Interviewer: The target is a DUF3347 domain-containing protein from a Chitinophagaceae bacterium.

Target sequence: MIRFLFILLLFPLCTNAQSDSIATQEETIDKRIMFRSKVTQLTSYLNEGNGSAAKRLFKSVSDDMQIFIADTKSAMDSTKGSEHKKLEQKFDRQQQLFMQFQRFEPNLIRNKSSINTWTDQFIQTLY

Starting minibinder: DLIEEIQQKLLDIAEKAVFEAYLKIQKENGNGKKNKKKAKKILKKLIRLMMQIVNLIIFLIFSA

This is the structural model for those sequences.
Amino acid sequence: MIRFLFILLLFPLCTNAQSDSIATQEETIDKRIMFRSKVTQLTSYLNEGNGSAAKRLFKSVSDDMQIFIADTKSAMDSTKGSEHKKLEQKFDRQQQLFMQFQRFEPNLIRNKSSINTWTDQFIQTLY
Amino acid sequence: DLIEEIQQKLLDIAEKAVFEAYLKIQKENGNGKKNKKKAKKILKKLIRLMMQIVNLIIFLIFSA
């Protein structure tokens, strides 16, 4: 009885220590799922030939990429050693993928296959 | 290290499941403003439920 109550008291302490980390994980997961959804919608509009909707969604996807890149840089600046180097490589890859993604804007429908490939690669950098 | 690996695998599986559910909800409800708000609300609840389940599973493993 008493030992079970002690475990229950420890559980809130562990939750409190992780509360900021848990909220951050939920927000990160939400952002990734929303990004995947936008990419899916973009691909669908391109398959339908709806260039106007695709153009608007391309801008929204591009803005989200910049937010993810800023988050990676923030994490990189707050870390040191081998973790900093791993985040720096991820940051550099994200920037490279973003620059290539921008080159597709003049002709989104022609670049449909490339857009799908580069967004999939960008999504992989979010893990 | 083992706990971290299990946690990451559970999160990956759960995130993919939540994404698939979100897509189905969006396709069934269409692109209306009201339906997008409902789908987003459901998404946030699914993410929280997913996180609670993963944390419970890790707690049970750690307690064993």

Designer: Every structure and every effect on binding here is a computational prediction, with nothing measured.

Interviewer: The first mutant is K40H, in the binder's second helix. What happens?

Designer: The modelled interaction gets much stronger. Lys40 only rests against the target's Met34. His40 keeps that contact and also packs against the target's Asp30 and hydrogen-bonds to it, while binder Leu23 gains contact with target Ser37. Engaging the acid as well as the methionine probably explains the gain. This becomes the running best.

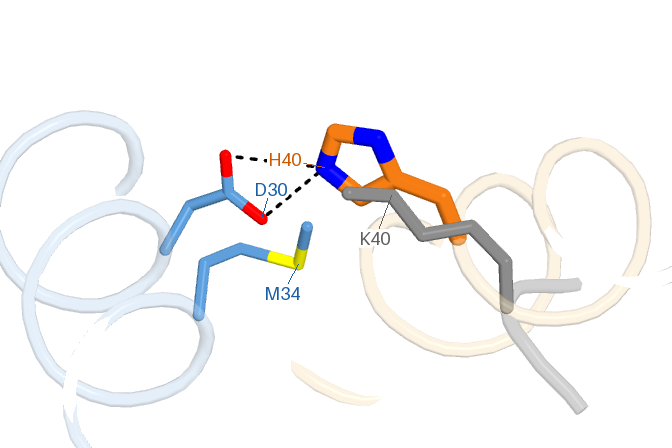
K40H beside target Asp30 and Met34, with the old side chain gray, the new one orange and target residues blue. Throughout, dashed lines are the polar contacts of just the one model drawn; the text follows the consensus of the predictions, so the two can differ.

Interviewer: What about H40R together with F59H?

Designer: Predicted binding is essentially unchanged. Arg40 trades the histidine's hydrogen bond for a salt bridge to target Asp30 and still lies against Met34, so either way of engaging the acid seems to serve. Binder position 59 has no steady target contact before or after. The running best keeps His40 and Phe59.

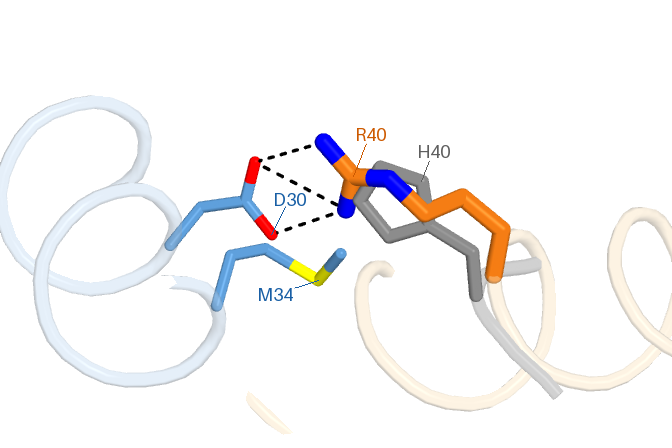
H40R with target Asp30 and Met34.

Interviewer: And R48K, further along the second helix?

Designer: The modelled interaction holds level. Arginine and lysine both offer a positive charge on a long side chain, and both form a salt bridge with the target's Glu26. Arg48 stays.

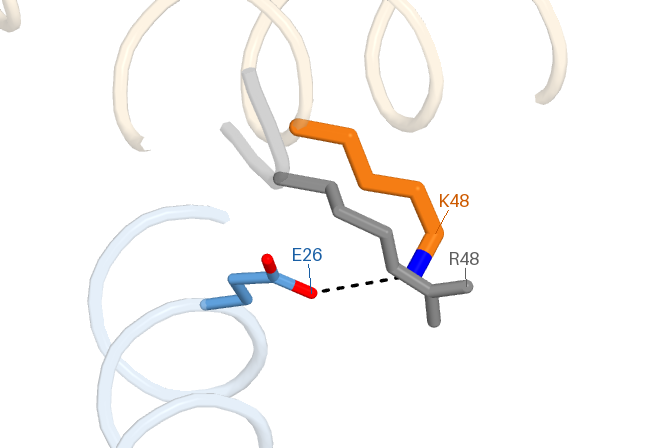
R48K with target Glu26.

Interviewer: What does K16E do in the first helix?

Designer: It is predicted to stabilize the complex. Lys16 only grazes the target's Arg36, placing like charges near each other, whereas Glu16 forms a salt bridge with it. Turning repulsion into attraction is the likely benefit, even though binder Ile47 loses contact with target Ile33. Glu16 joins the running best.

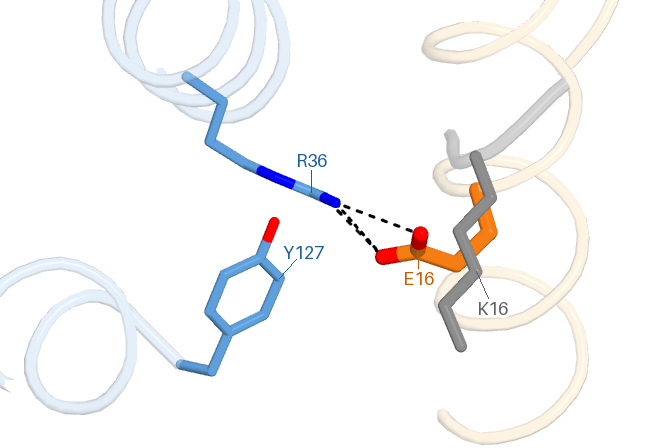
K16E with target Arg36 and Tyr127.

Interviewer: How does L23M fare?

Designer: It makes no real difference to predicted binding. Leucine and methionine are similarly sized hydrophobic residues, and from this spot on the first helix both lie against the target's Ser37 and Thr40. Leu23 is retained.

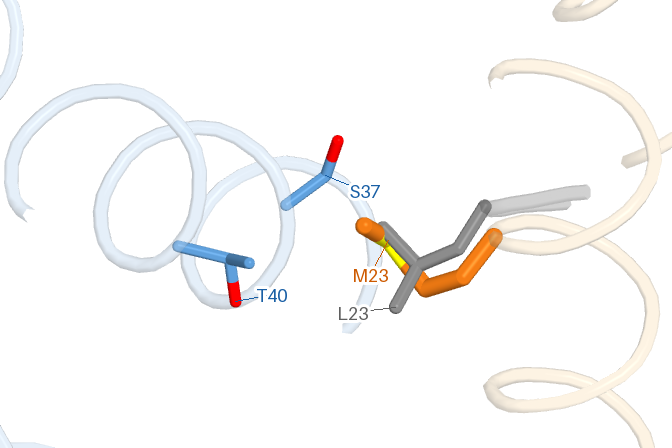
L23M with target Ser37 and Thr40.

Interviewer: Now M51D, in the second helix.

Designer: The modelled interaction gets far weaker. Met51 packs against target Gln25, while Asp51 touches target Ile22 instead and the binder shifts position. The binder's His40 and Leu43 both come away from target Met34, and its Met50 leaves target Ile29. A short, charged side chain probably suits this partly hydrophobic patch poorly, especially with the target's acidic Glu26 nearby. Met51 stays.

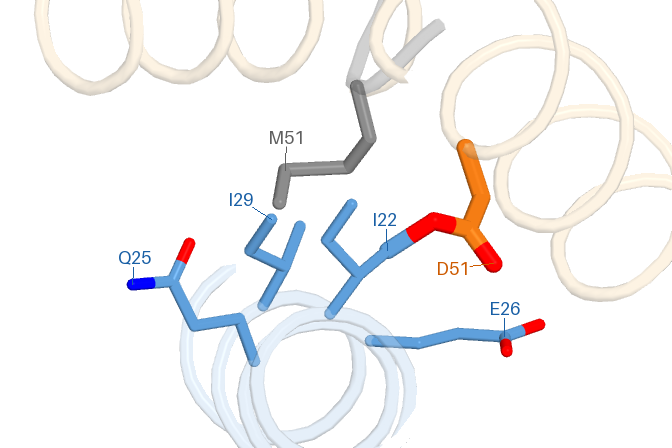
M51D with target Ile22, Gln25, Glu26 and Ile29.

Interviewer: What comes of pairing E15Y with M51R?

Designer: The pair is predicted to destabilize the complex severely, and no reliable binding arrangement emerges. The binder's Glu15 normally lies against target Ile29, Ile33 and Tyr127, forms a salt bridge with Arg32 and hydrogen-bonds to Tyr127. Tyrosine cannot supply that negative charge, and arginine puts a charge where Met51 packed against target Gln25. Either swap could be responsible, and neither is kept.

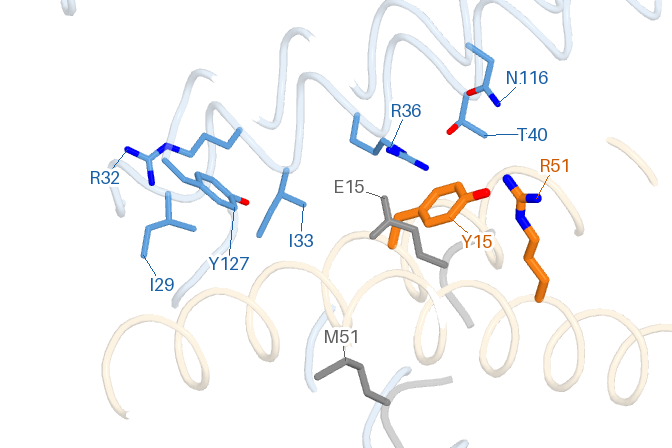
E15Y and M51R with target Ile29, Arg32, Ile33, Arg36, Thr40, Asn116 and Tyr127.

Interviewer: And E16T with V18S, both in the first helix?

Designer: The modelled interaction gets weaker. Thr16 gives up the salt bridge to target Arg36, and the small, polar Ser18 only brushes target Ile33, where valine packed against it. Binder Leu23 and Met50 also lose their contacts with target Thr40 and Ile29, respectively. Both swaps remove something plausibly useful, so I can't apportion the loss. The running best stands.

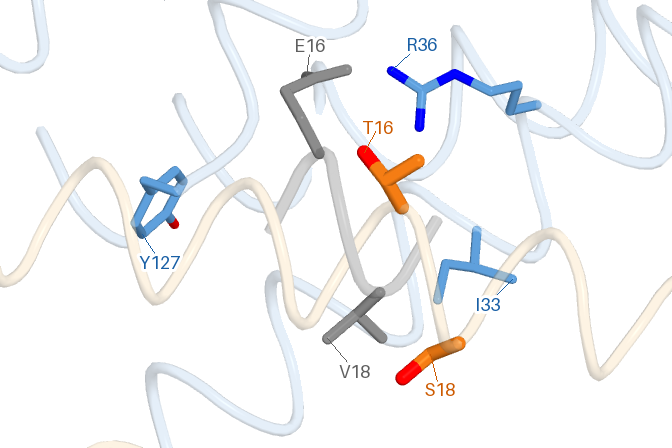
E16T and V18S with target Ile33, Arg36 and Tyr127.

Interviewer: The next mutant combines D1S and R48K.

Designer: Together they are predicted to stabilize the complex. Position 1, at the binder's tip, has no steady target contact as either residue. Lys48 keeps the salt bridge to target Glu26, though without the arginine's packing against it. Elsewhere, binder His40 adds packing against target Asp30, and binder Met51 against target Ile22. The swapped residues' own contacts don't explain the gain. R48K alone was neutral in an earlier design, but D1S has no test of its own, so the credit goes to the pair. Both enter the running best.

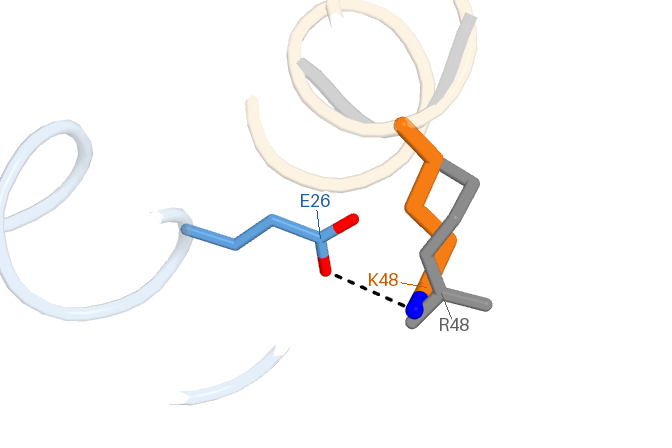
R48K with target Glu26.

Interviewer: What about M51V with I58V?

Designer: Predicted binding stays about where it was. Met51 now spans the target's Ile22, Gln25 and Glu26, while the shorter valine packs only on Glu26. Binder position 58 makes no steady target contact either way. Binder Ile47 and Lys48 gain some packing, and the hydrogen bond from the binder's loop residue Asn31 to target Gln41 disappears. Neither swap is adopted.

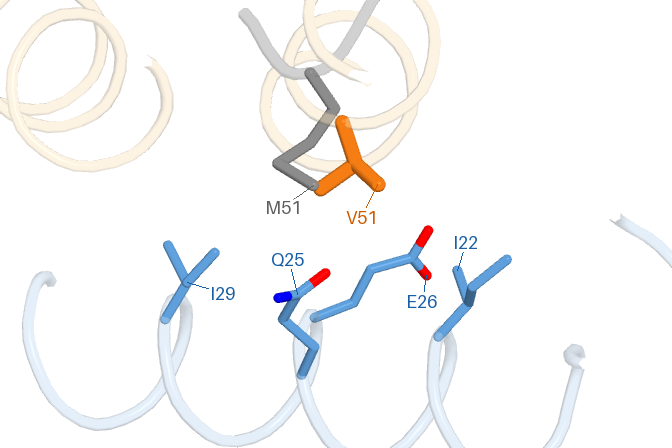
M51V with target Ile22, Gln25, Glu26 and Ile29.

Interviewer: And M51V by itself?

Designer: The modelled interaction is about as strong as that of the running best. Val51 only skims target Gln25, Glu26 and Ile29, so methionine's fuller packing appears dispensable. That suggests aspartate's problem was its charge or polarity more than its shortness. Met51 remains.

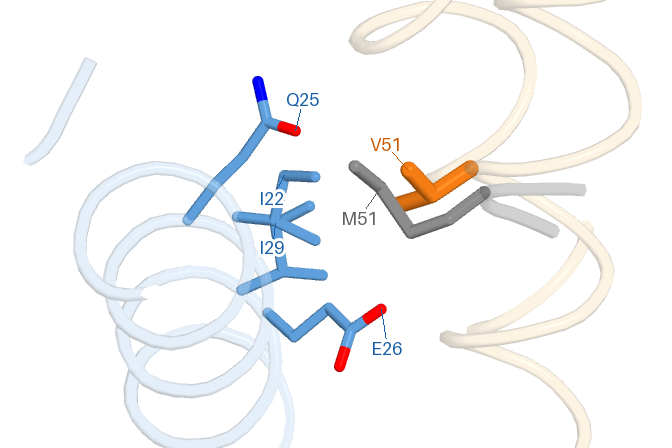
M51V with target Ile22, Gln25, Glu26 and Ile29.

Interviewer: What does I47M do, one helical turn away?

Designer: This swap is predicted to destabilize the complex. Ile47 nestles against the target's Glu26, Ile29 and Asp30. Methionine keeps Glu26 and Ile29 but loses Asp30, and a new salt bridge between binder Glu15 and target Arg36 doesn't make up the difference. The compact, branched isoleucine probably fits this site better than a flexible chain, and it stays.

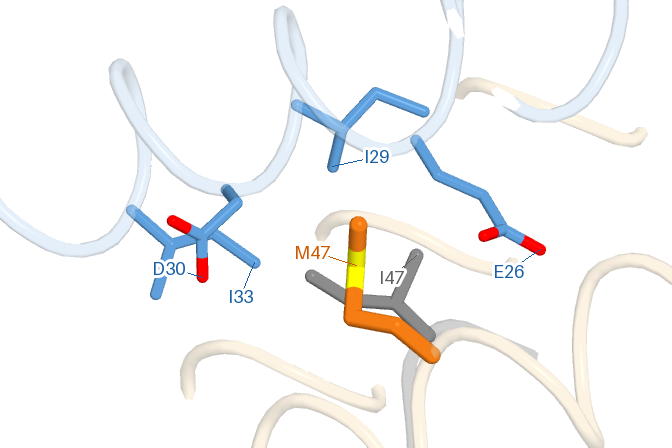
I47M with target Glu26, Ile29, Asp30 and Ile33.

Interviewer: How does L23M behave in the current running best?

Designer: Once more, the modelled interaction hardly moves. Met23 covers target Ser37 and Thr40 as leucine does. Binder Asn31 loses its hydrogen bond to target Gln41, and binder Met51 its contact with target Ile22, without evident cost. Leu23 is kept.

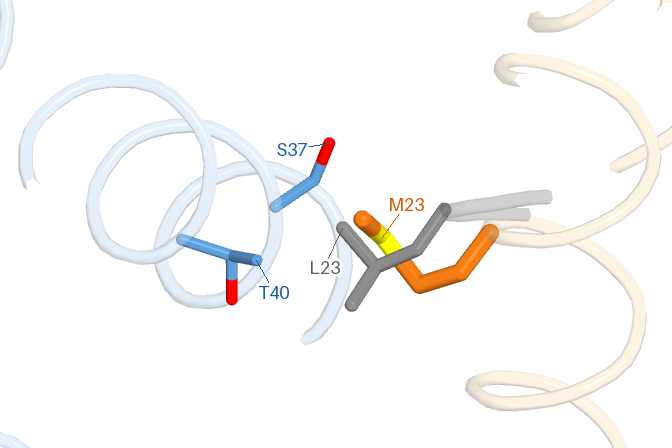
L23M with target Ser37 and Thr40.

Interviewer: And Q7R with V18L, in the first helix?

Designer: The pair is predicted neither to stabilize nor to destabilize the complex. Gln7 has no steady target contact, whereas the longer Arg7 reaches target Gln25 with a hydrogen bond. Leu18 packs against target Ile33 as valine does, and the link from binder Asn31 to target Gln41 drops out. A new hydrogen bond doesn't guarantee a net gain. The running best is unchanged.

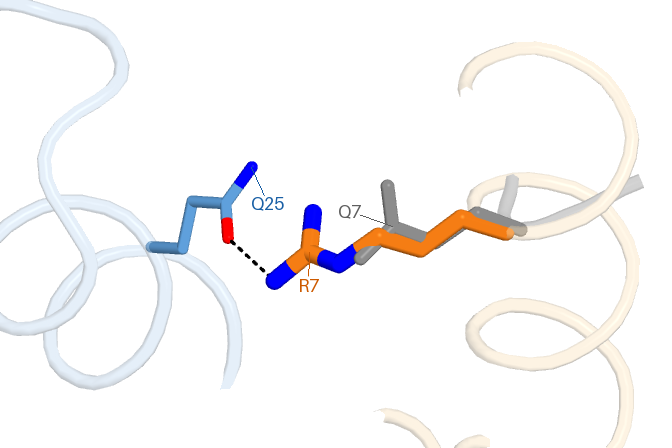
Q7R with target Gln25.

Interviewer: What happens with I47K?

Designer: The modelled interaction gets much weaker, and the binder has no dependable placement. Lysine might look like a partner for the target's Glu26 and Asp30, but Ile47 packs against those residues and the hydrophobic Ile29. Presumably lysine loses that close fit and brings a charge that is costly to bury. Ile47 stays.

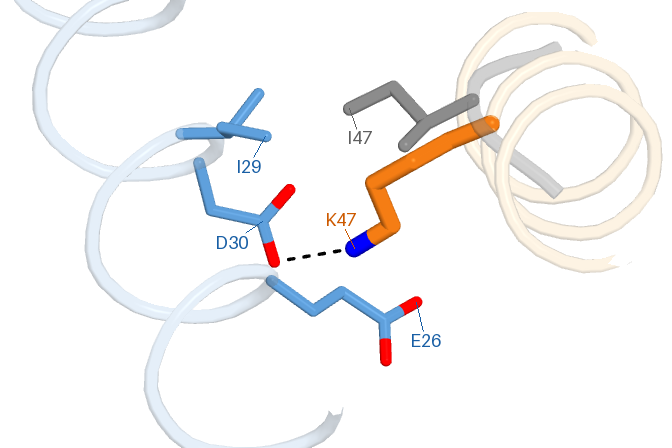
I47K with target Glu26, Ile29 and Asp30.

Interviewer: And L43W with M51Y, both in the second helix?

Designer: They are predicted to destabilize the complex greatly. Leu43 lies against target Ile33 and Met34, but tryptophan keeps only Ile33. Tyr51 retains methionine's contacts, adds target Ile29 and hydrogen-bonds to the backbone of Gln25 and Glu26. Yet binder His40 loses its hydrogen bond to target Asp30, and binder Ile47 comes away from target Ile29 and Asp30. The added bulk may prop the helix off the target, though I can't say which ring is responsible. Neither is carried forward.

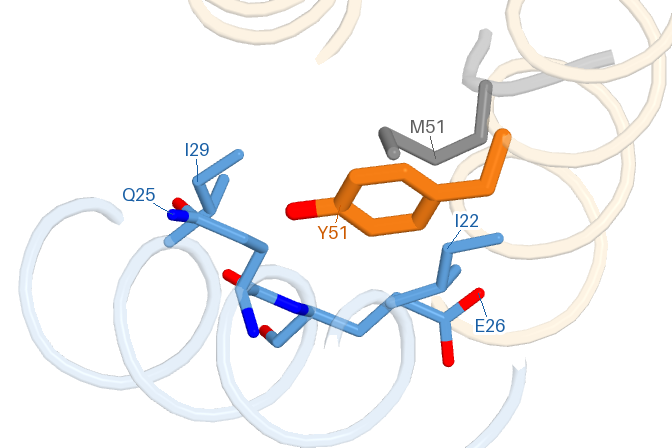
M51Y with target Ile22, Gln25, Glu26 and Ile29.

Interviewer: Which design comes out best overall?

Designer: The one carrying D1S, K16E, K40H and R48K. Its modelled interaction is much stronger than the starting design's, and its interface is predicted with confidence.

Final sequence: SLIEEIQQKLLDIAEEAVFEAYLKIQKENGNGKKNKKKAHKILKKLIKLMMQIVNLIIFLIFSA

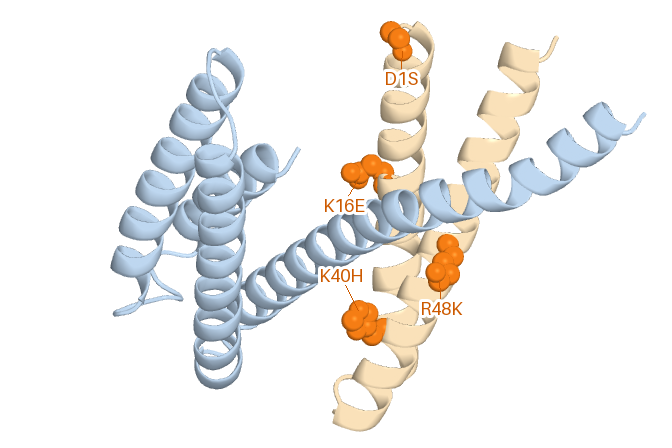
The whole final complex, with the target pale blue, the binder pale orange and side chains that differ from the start as orange spheres.

Interviewer: So what does this target want from a binder?

Designer: The predictions favor hydrophobic packing over the target's Ile29, Ile33 and Met34, supplied by the binder's Val18, Phe19, Tyr22, Leu43, Ile47 and Met50. Around that core they favor matched polar partners: glutamates at binder positions 15 and 16 for target Arg32 and Arg36, histidine or apparently arginine at 40 for target Asp30, and lysine or arginine at 48 for target Glu26. Position 47 prefers isoleucine, while 23 accepts leucine or methionine and 51 accepts methionine or valine.

They argue against lysine at binder position 16 or 40, methionine or lysine at 47, and aspartate at 51. On the less certain evidence of paired swaps, they also discourage giving up Glu15, making position 18 small and polar, putting arginine at 51, or placing large aromatic rings at both 43 and 51.